User: The target is the GrdX protein from Eubacteriales.

Target sequence: MEMYLLVTNNRLCFEKYRDRVRVDYLEDGSYLDVLVRARDYVQKGSRIETHPMAGSIKPNQTPFRSVLLSDRKMDGDEVIENELMIEDAVLMTKKFLSDRPVRKWDESIVNDFRQVDLELISGAIDRVV

Starting minibinder: SNMTKKERKRARKRHRSIIGILRKIIYKVENDESLGLADEERKEFAKELKILLAETIAALKAV

Predicted complex (target, then binder):
Amino acid sequence: MEMYLLVTNNRLCFEKYRDRVRVDYLEDGSYLDVLVRARDYVQKGSRIETHPMAGSIKPNQTPFRSVLLSDRKMDGDEVIENELMIEDAVLMTKKFLSDRPVRKWDESIVNDFRQVDLELISGAIDRVV
Amino acid sequence: SNMTKKERKRARKRHRSIIGILRKIIYKVENDESLGLADEERKEFAKELKILLAETIAALKAV
């Protein structure tokens, strides 16, 4: 039985999925903090199940990110591919943030981004759990 | 692939939800002066969100 791990800074994702998958919830974490945490798991052998920057919303726009990982076995090529994928995501995120800091939105827009992140990750989780 | 009719219906619902939310964010970005956006920031954010909106509409049609 495969085990899934959701790394997220989004309270809506934590609340919806805490009883269905293991959740590493970074309550005060940034978008970048989520990716760095996911990278730590990938360096320890976790497989990436969702592209870390899925959904095309840029890290200097949305404050929220969710990444689904698993313990599904990988061969040597897949390990390299997963490590490159998360490293590229971390580097790209740092580049966006160096160009422009995270925009401070009012609560209405923050809530909208929170909901978009939930909808994006829900599609992935519902396919595997 | 081999999605059931029920799974396709759920996927379409999720895409429609994202589309609706993105339209609201775009409207606020383009029109709400209280956000304090410089013109360049406003144009860039709206442009990027519209690309995501178009991608989500295309994904909805492909379900």
């Amino acid at each position: 039985m495969e085990m899934y791990l959701l790394v997220t800074n989004n309270r809506l994702c934590f609340e919806k999925y805490r009883d269905r998958v293991r959740v590493d919830y970074l309550e005060d974490g940034s978008y970048l903090d989520v990716l760095v945490r996911a990278r730590d798991y990938v360096q320890k052998g976790s497989r990436i199940e969702t592209h870390p920057m899925a959904g095309s919303i840029k890290p200097n726009q949305t404050p929220f990110r969710s990444v689904l990982l698993s313990d599904r076995k990988m061969d040597g090529d897949e390990v390299i591919e997963n490590e490159l994928m998360i490293e590229d995501a971390v580097l790209m995120t740092k580049k966006f943030l160096s160009d422009r800091p995270v925009r401070k939105w009012d609560e209405s827009i923050v809530n909208d981004f929170r909901q978009v992140d939930l909808e994006l990750i829900s599609g992935a989780i519902d396919r595997v759990v | 692939s081999n999605m059931t009719k029920k799974e396709r219906k759920r996927a379409r619902k999720r895409h429609r939800s994202i589309i609706g939310i993105l339209r609201k964010i775009i409207y606020k970005v383009e029109n709400d002066e209280s956000l304090g956006l410089a013109d360049e920031e406003r144009k860039e954010f709206a442009k990027e969100l519209k690309i995501l909106l178009a991608e989500t509409i295309a994904a909805l049609k492909a379900v």

All structures and binding outcomes here are predictions, with no measurements behind them.

The first step edits the binder from I to A at position 21, where its first helix rests against target D112, Q115 and V116. Is this expected to increase affinity?

Advisor: Yes, an increase is expected, and the edit is kept. A21 touches only D112, but binder S17, L22 and K24 gain contacts with target Q115, V116 and D112, respectively. A smaller side chain probably lets the helix settle closer.

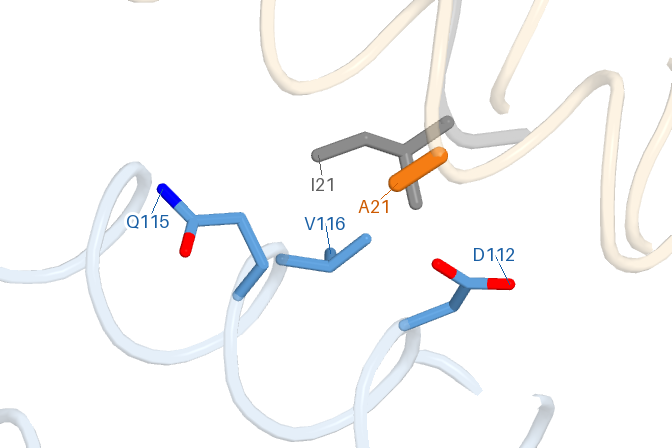
I to A at position 21, with the old side chain gray, the new one orange, and target D112, Q115 and V116 blue. These views use one predicted model apiece and draw its polar contacts as dashes; only those that persist from model to model count as bonds in the text.

User: Binder R14, in the first helix, lies against target S122 and G123 and forms a salt bridge with D126. Is R to W at position 14 expected to enhance or reduce affinity?

Advisor: It is expected to reduce it greatly, so R14 stays. No reliable bound arrangement emerges, possibly because the bulky, neutral ring cannot replace the charge pairing.

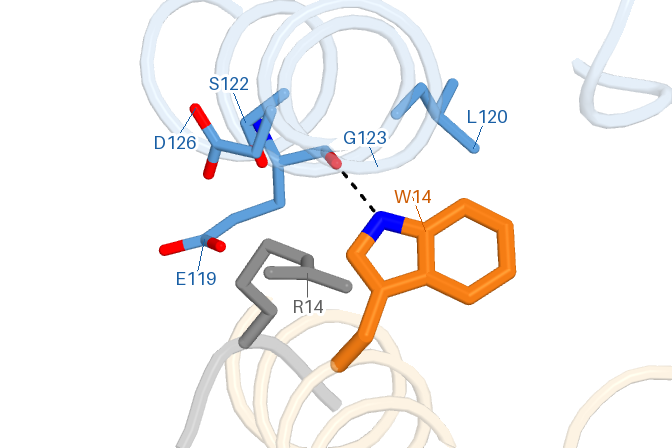
R to W at position 14, near target S122, G123 and D126.

User: Binder I25, further along that helix, nestles against target I109, D112 and F113. Is binding worse or better with I to N at position 25?

Advisor: Predicted binding is far worse, and I25 stays. The binder can no longer be placed with confidence. A polar amide probably suits the hydrophobic patch at I109 and F113 poorly.

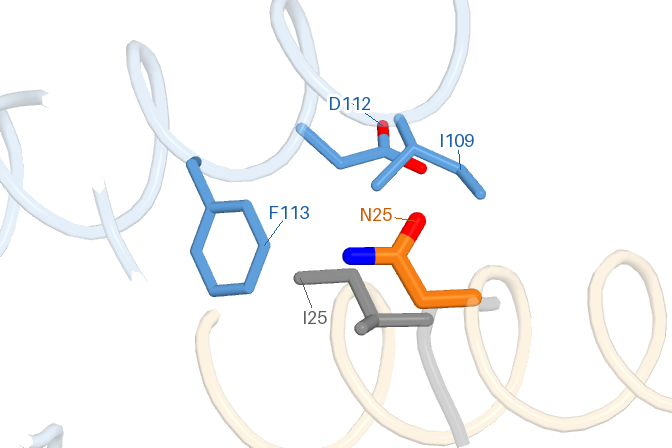
I to N at position 25, near target I109, D112 and F113.

User: Binder S17, in the first helix, hydrogen-bonds to target Q115 and E119. Assume S to H at position 17 is introduced. Is binding predicted to drop?

Advisor: Yes, it is predicted to drop, so serine remains. Histidine bonds to E119 but not Q115, and binder F45 loses touch with target F113. The rigid ring may shift how the binder sits.

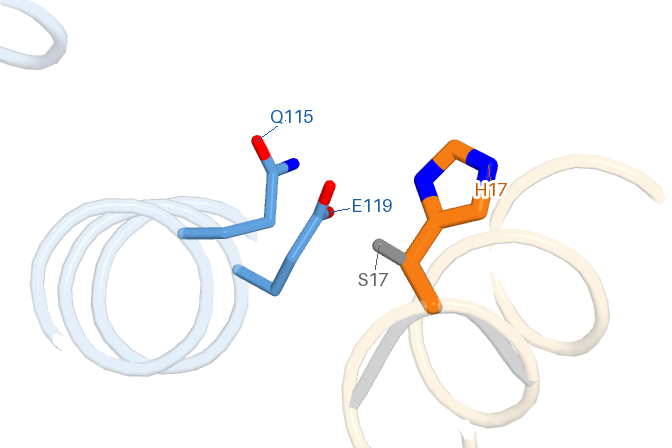
S to H at position 17, beside target Q115 and E119.

User: In the second helix, binder F45 contacts target Q61, W105 and F113. Is F to I at position 45 expected to increase affinity?

Advisor: Yes, an increase is expected, and I45 joins A21 in the best design so far. It retains Q61 and W105, while binder L49 takes over the contact with F113. Less bulk may let this helix fit more comfortably.

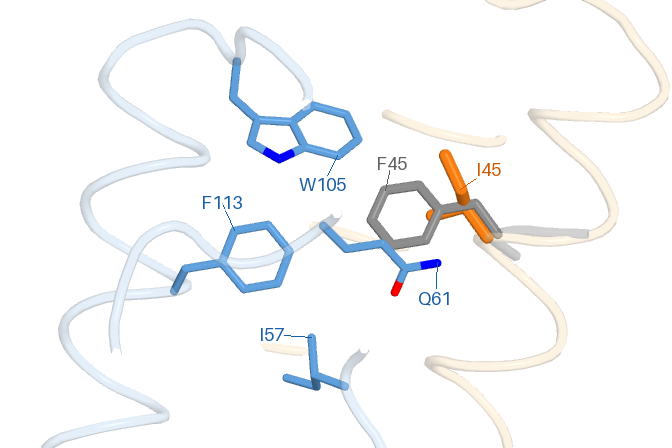
F to I at position 45, among target I57, Q61, W105 and F113.

User: Is S to R at position 17, replacing the serine bonded to target Q115 and E119, expected to be affinity-enhancing or affinity-reducing?

Advisor: It is expected to be neither, so S17 stays. Arginine makes a salt bridge with E119, which may offset the lost hydrogen bonds.

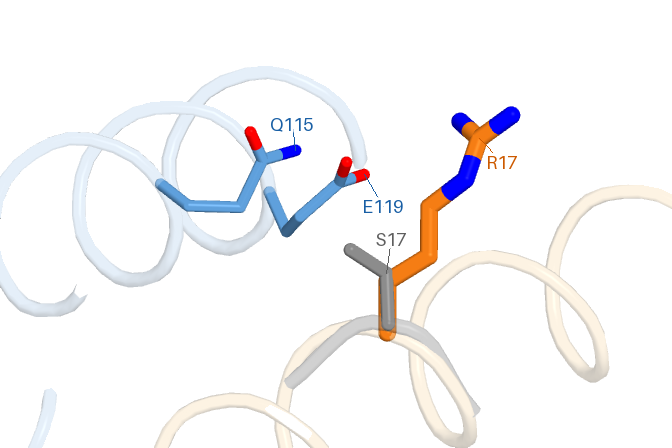
S to R at position 17, beside target Q115 and E119.

User: Binder L22, in the first helix, touches target V116. Is binding worse or better with L to F at position 22?

Advisor: Neither; predicted binding is about the same, and L22 remains. The ring reaches target I57 as well as V116, but binder L49 loses I57, among other shifts. The gains and losses seem to cancel.

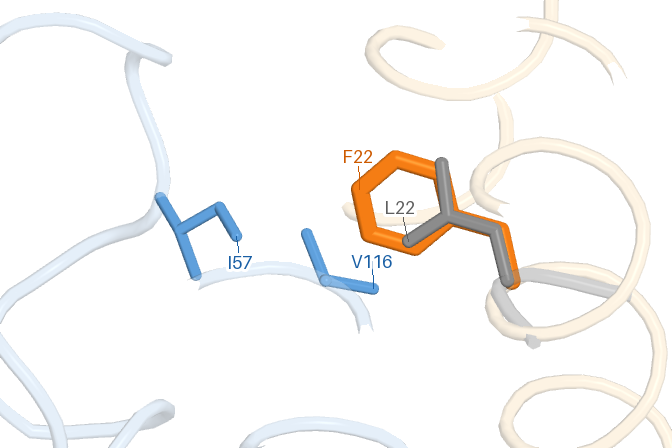
L to F at position 22, near target I57 and V116.

User: Binder K24, in the first helix, touches target D112, and binder L35, in the loop, touches target I109. With K to E at position 24 and L to M at position 35, is binding predicted to drop?

Advisor: Yes, a steep drop is predicted, and neither edit is kept. M35 adds contact with target W105 and a backbone hydrogen bond to R103, but E24 puts a negative charge beside D112. Repulsion is a plausible cause, though the two effects cannot be separated.

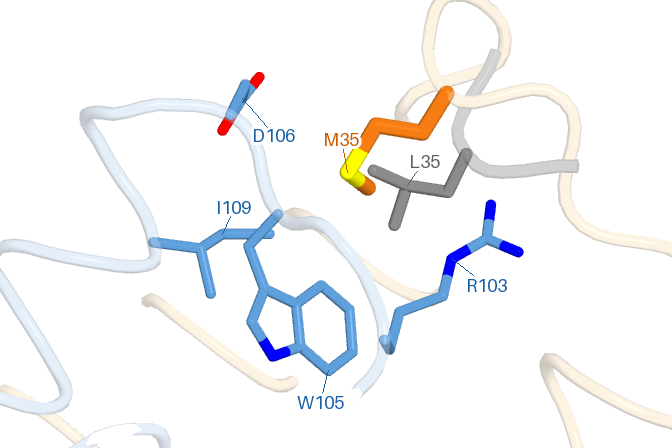
L to M at position 35, among target R103, W105, D106 and I109.

User: Binder R14 now lies along target E119, S122 and G123 while pairing with D126. Is R to N at position 14 expected to increase affinity?

Advisor: No; a large decrease is expected, so arginine stays. Asparagine hardly reaches those residues, and binder S17 loses its hydrogen bonds to the target. Both length and positive charge probably matter here.

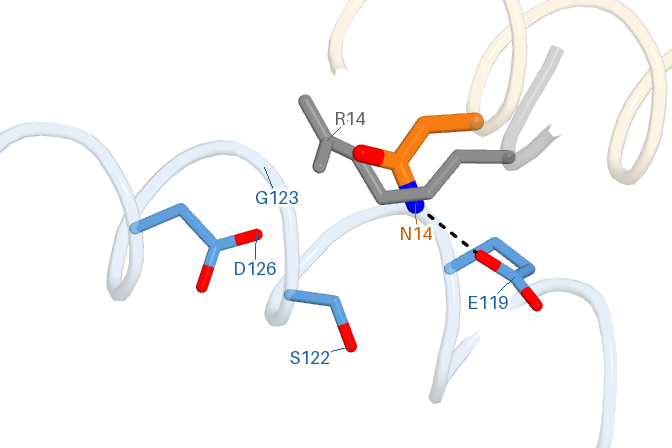
R to N at position 14, near target E119, S122, G123 and D126.

User: Binder K24 meets target D112, while binder L49, in the second helix, meets target I57 and F113. Are K to R at position 24 and L to Y at position 49 together expected to enhance or reduce affinity?

Advisor: They are expected to reduce it, and the pair is set aside. R24 forms a salt bridge with D112 and Y49 hydrogen-bonds to the backbone of target Q61, but binder I45 loses Q61 and W105. Tyrosine may crowd its neighbor, although this step isolates neither edit.

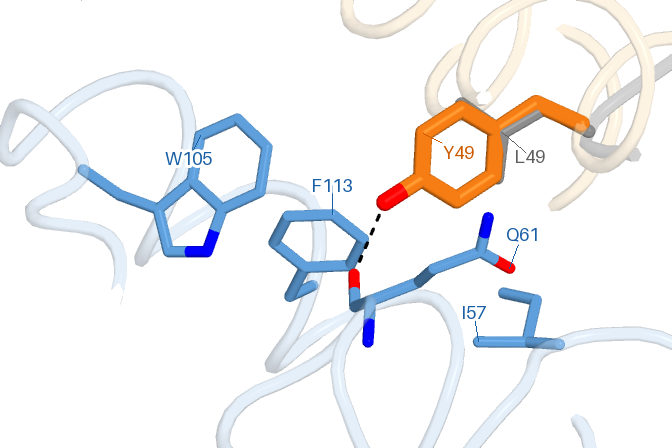
L to Y at position 49, among target I57, Q61, W105 and F113.

User: Binder I51, in the second helix, only grazes target S56. Is binding worse or better with I to Y at position 51?

Advisor: Neither, by prediction, so I51 remains. Tyrosine also just brushes S56, suggesting that this position lies outside the main interface.

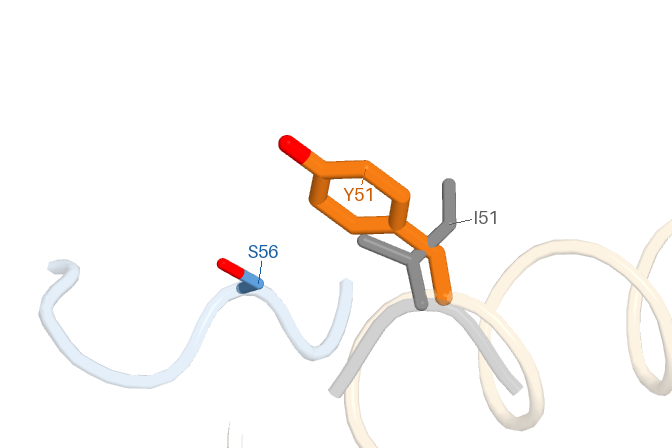
I to Y at position 51, near target S56.

User: Binder K24 touches target D112, and binder L52, in the second helix, touches target I57. Assume K to R at position 24 comes with L to H at position 52. Is binding predicted to drop?

Advisor: No, it is predicted to rise, and both edits enter the best design so far. R24 adds a salt bridge with D112, H52 still meets I57, and binder I18 gains target V116. The charge pairing may help, but the credit belongs to the edits jointly.

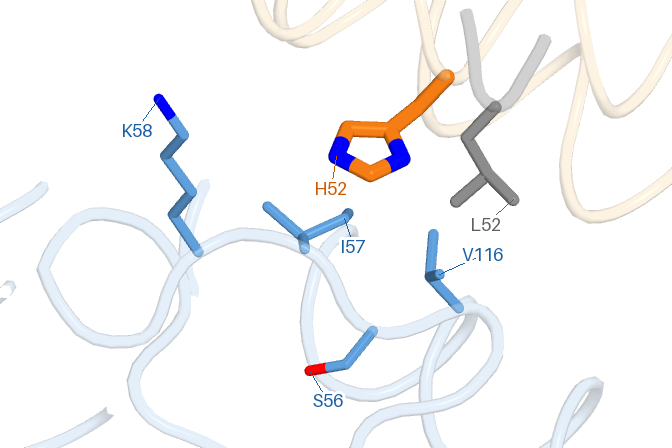
L to H at position 52, near target S56, I57 and K58.

User: Binder R14 pairs with target D126, and binder A21 sits against target D112. Are R to Y at position 14 and A to N at position 21 expected to increase affinity?

Advisor: No; a large decrease is expected, and both are discarded. Y14 replaces the salt bridge with a hydrogen bond, while N21 reaches target Q115 and V116, as isoleucine does in the starting design. Lost charge, restored bulk or both could be responsible.

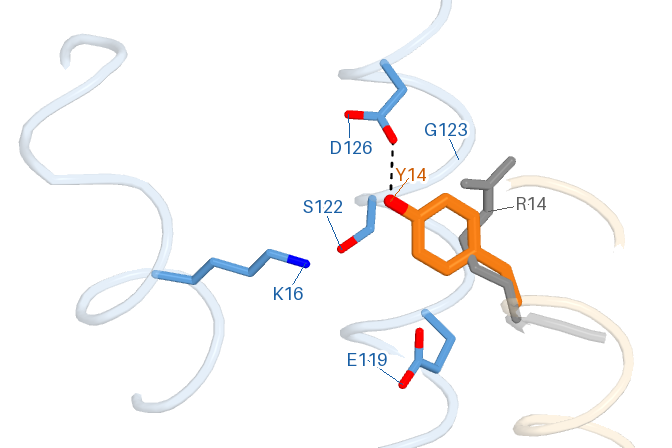
R to Y at position 14, near target E119, S122, G123 and D126.

User: Binder S17 still bonds to target Q115 and E119. Is S to K at position 17 expected to enhance or reduce affinity?

Advisor: Neither is expected, and serine stays. Like arginine, lysine trades the hydrogen bonds for a salt bridge with E119. A flexible, positive side chain apparently compensates in a way histidine does not.

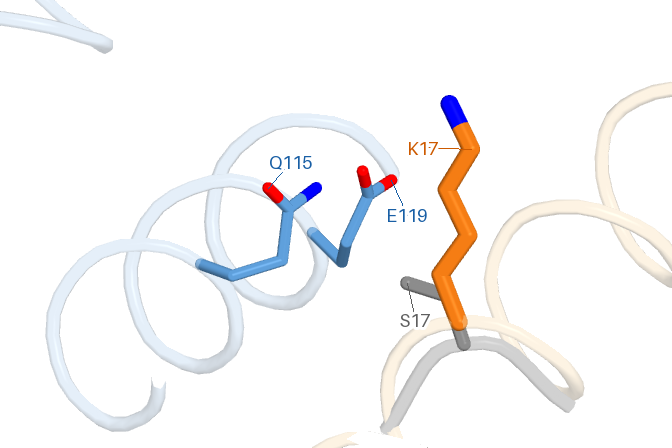
S to K at position 17, beside target Q115 and E119.

User: Binder H52 rests on target I57. Is binding worse or better with H to S at position 52?

Advisor: Neither; predicted binding holds steady, and H52 remains. Serine instead touches target S56 and hydrogen-bonds to its backbone, so this loop seems to accept different polar partners.

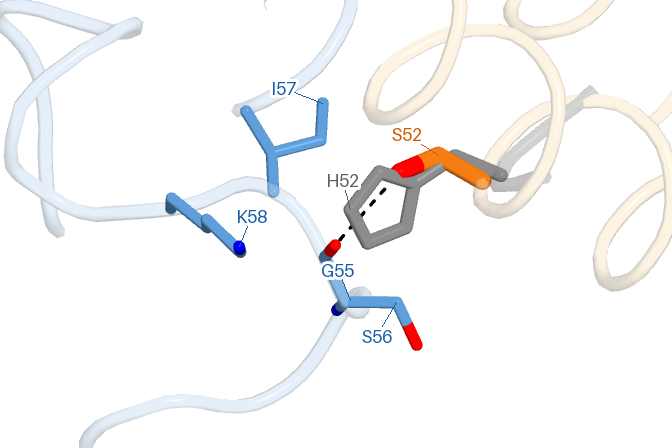
H to S at position 52, beside target G55, S56, I57 and K58.

User: Binder R24 forms a salt bridge with target D112. Given R to H at position 24, is binding predicted to drop?

Advisor: No, it is predicted to stay level, and R24 is retained. Histidine hydrogen-bonds to D112, which suggests that a full salt bridge is not essential here.

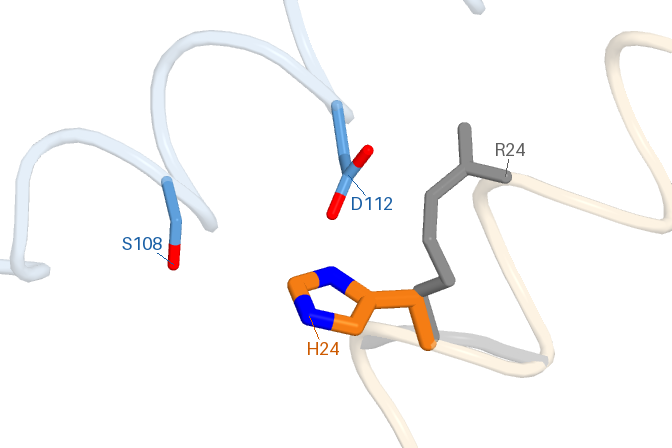
R to H at position 24, near target S108 and D112.

User: Binder L49 lies against target I57 and F113. Is L to Y at position 49, on its own, expected to increase affinity?

Advisor: No; a large decrease is expected, so leucine stays. Tyrosine bonds to the backbone of target Q61 but leaves I57. Binder I45 loses target W105, and binder E41 loses its salt bridge with target R103. The larger, more polar ring probably unseats the second helix.

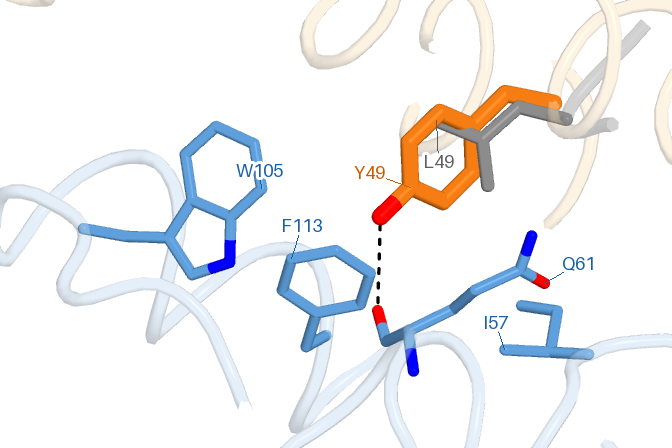
L to Y at position 49, among target I57, Q61, W105 and F113.

User: Binder L22 contacts target V116, and binder L37, in the loop, leans on target R103. Are L to Y at position 22 and L to D at position 37 expected to enhance or reduce affinity?

Advisor: They are expected to reduce it, so both leucines remain. Y22 adds target I57, but D37 has no stable partner and binder L35 loses target I109. Looser loop packing may outweigh new salt bridges elsewhere, though either edit could contribute.

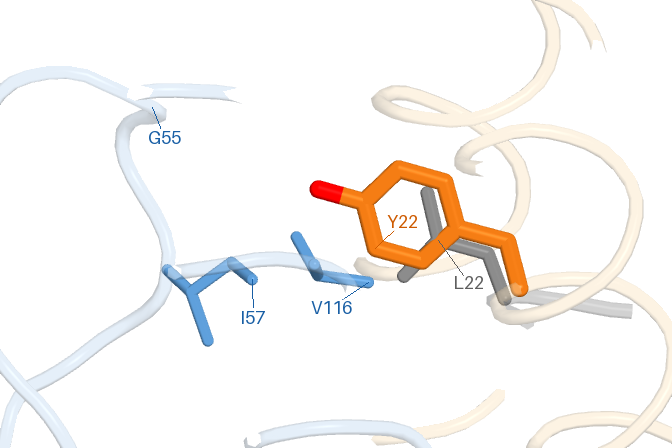
L to Y at position 22, near target G55, I57 and V116.

User: Binder I45 now touches target W105. Is binding worse or better with I to V at position 45?

Advisor: Neither; little change is predicted, and I45 stays. Valine touches target Q61 instead, so either compact, branched side chain seems to fit.

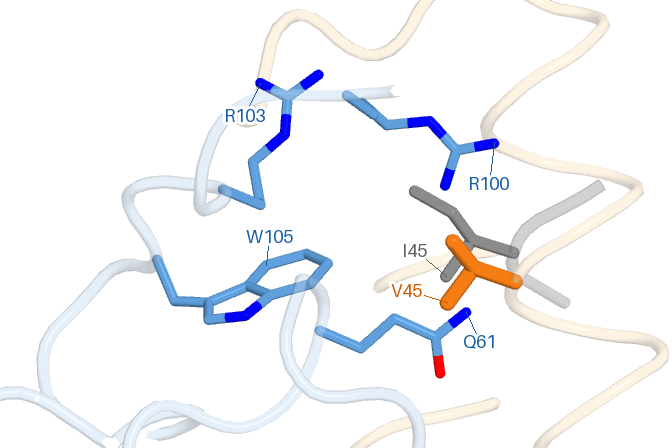
I to V at position 45, among target Q61, R100, R103 and W105.

User: Which design is best overall, and what does this target want from a binder?

Advisor: The best design combines I to A at position 21, K to R at position 24, F to I at position 45 and L to H at position 52. It is predicted to bind far better than the start, with a confidently modelled interface.

Its sequence: SNMTKKERKRARKRHRSIIGALRRIIYKVENDESLGLADEERKEIAKELKIHLAETIAALKAV

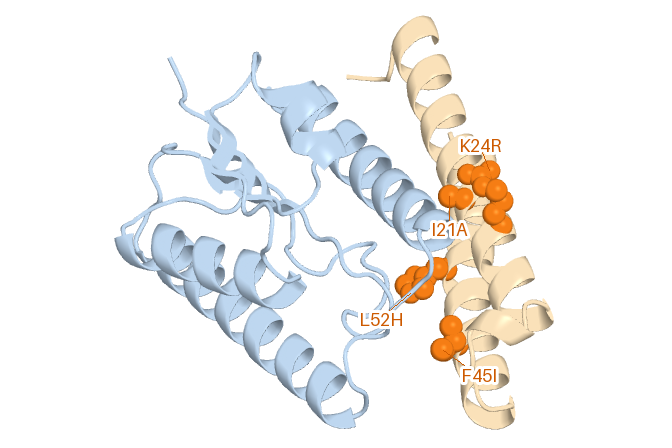
The whole final complex, with the target pale blue, the binder pale orange and side chains that differ from the start as orange spheres.

The predictions favor a first helix that complements the target's acidic helix. Arginine at binder position 14 pairs with target D126, and every variant lacking it fares far worse. Position 17 accepts serine, arginine or lysine opposite target E119, but histidine does less well. Position 24 suits a positive charge or hydrogen-bond donor facing target D112, and an acid there is suspect.

They also favor modestly sized hydrophobic side chains at the binder's center: alanine at 21, isoleucine at 25 against target I109 and F113, isoleucine or valine at 45, and leucine at 49 against target I57 and F113. Positions 51 and 52 are more forgiving. The choices to avoid are extra bulk at 21, a polar amide at 25, phenylalanine at 45 and tyrosine at 49, even where the larger residue makes additional contacts.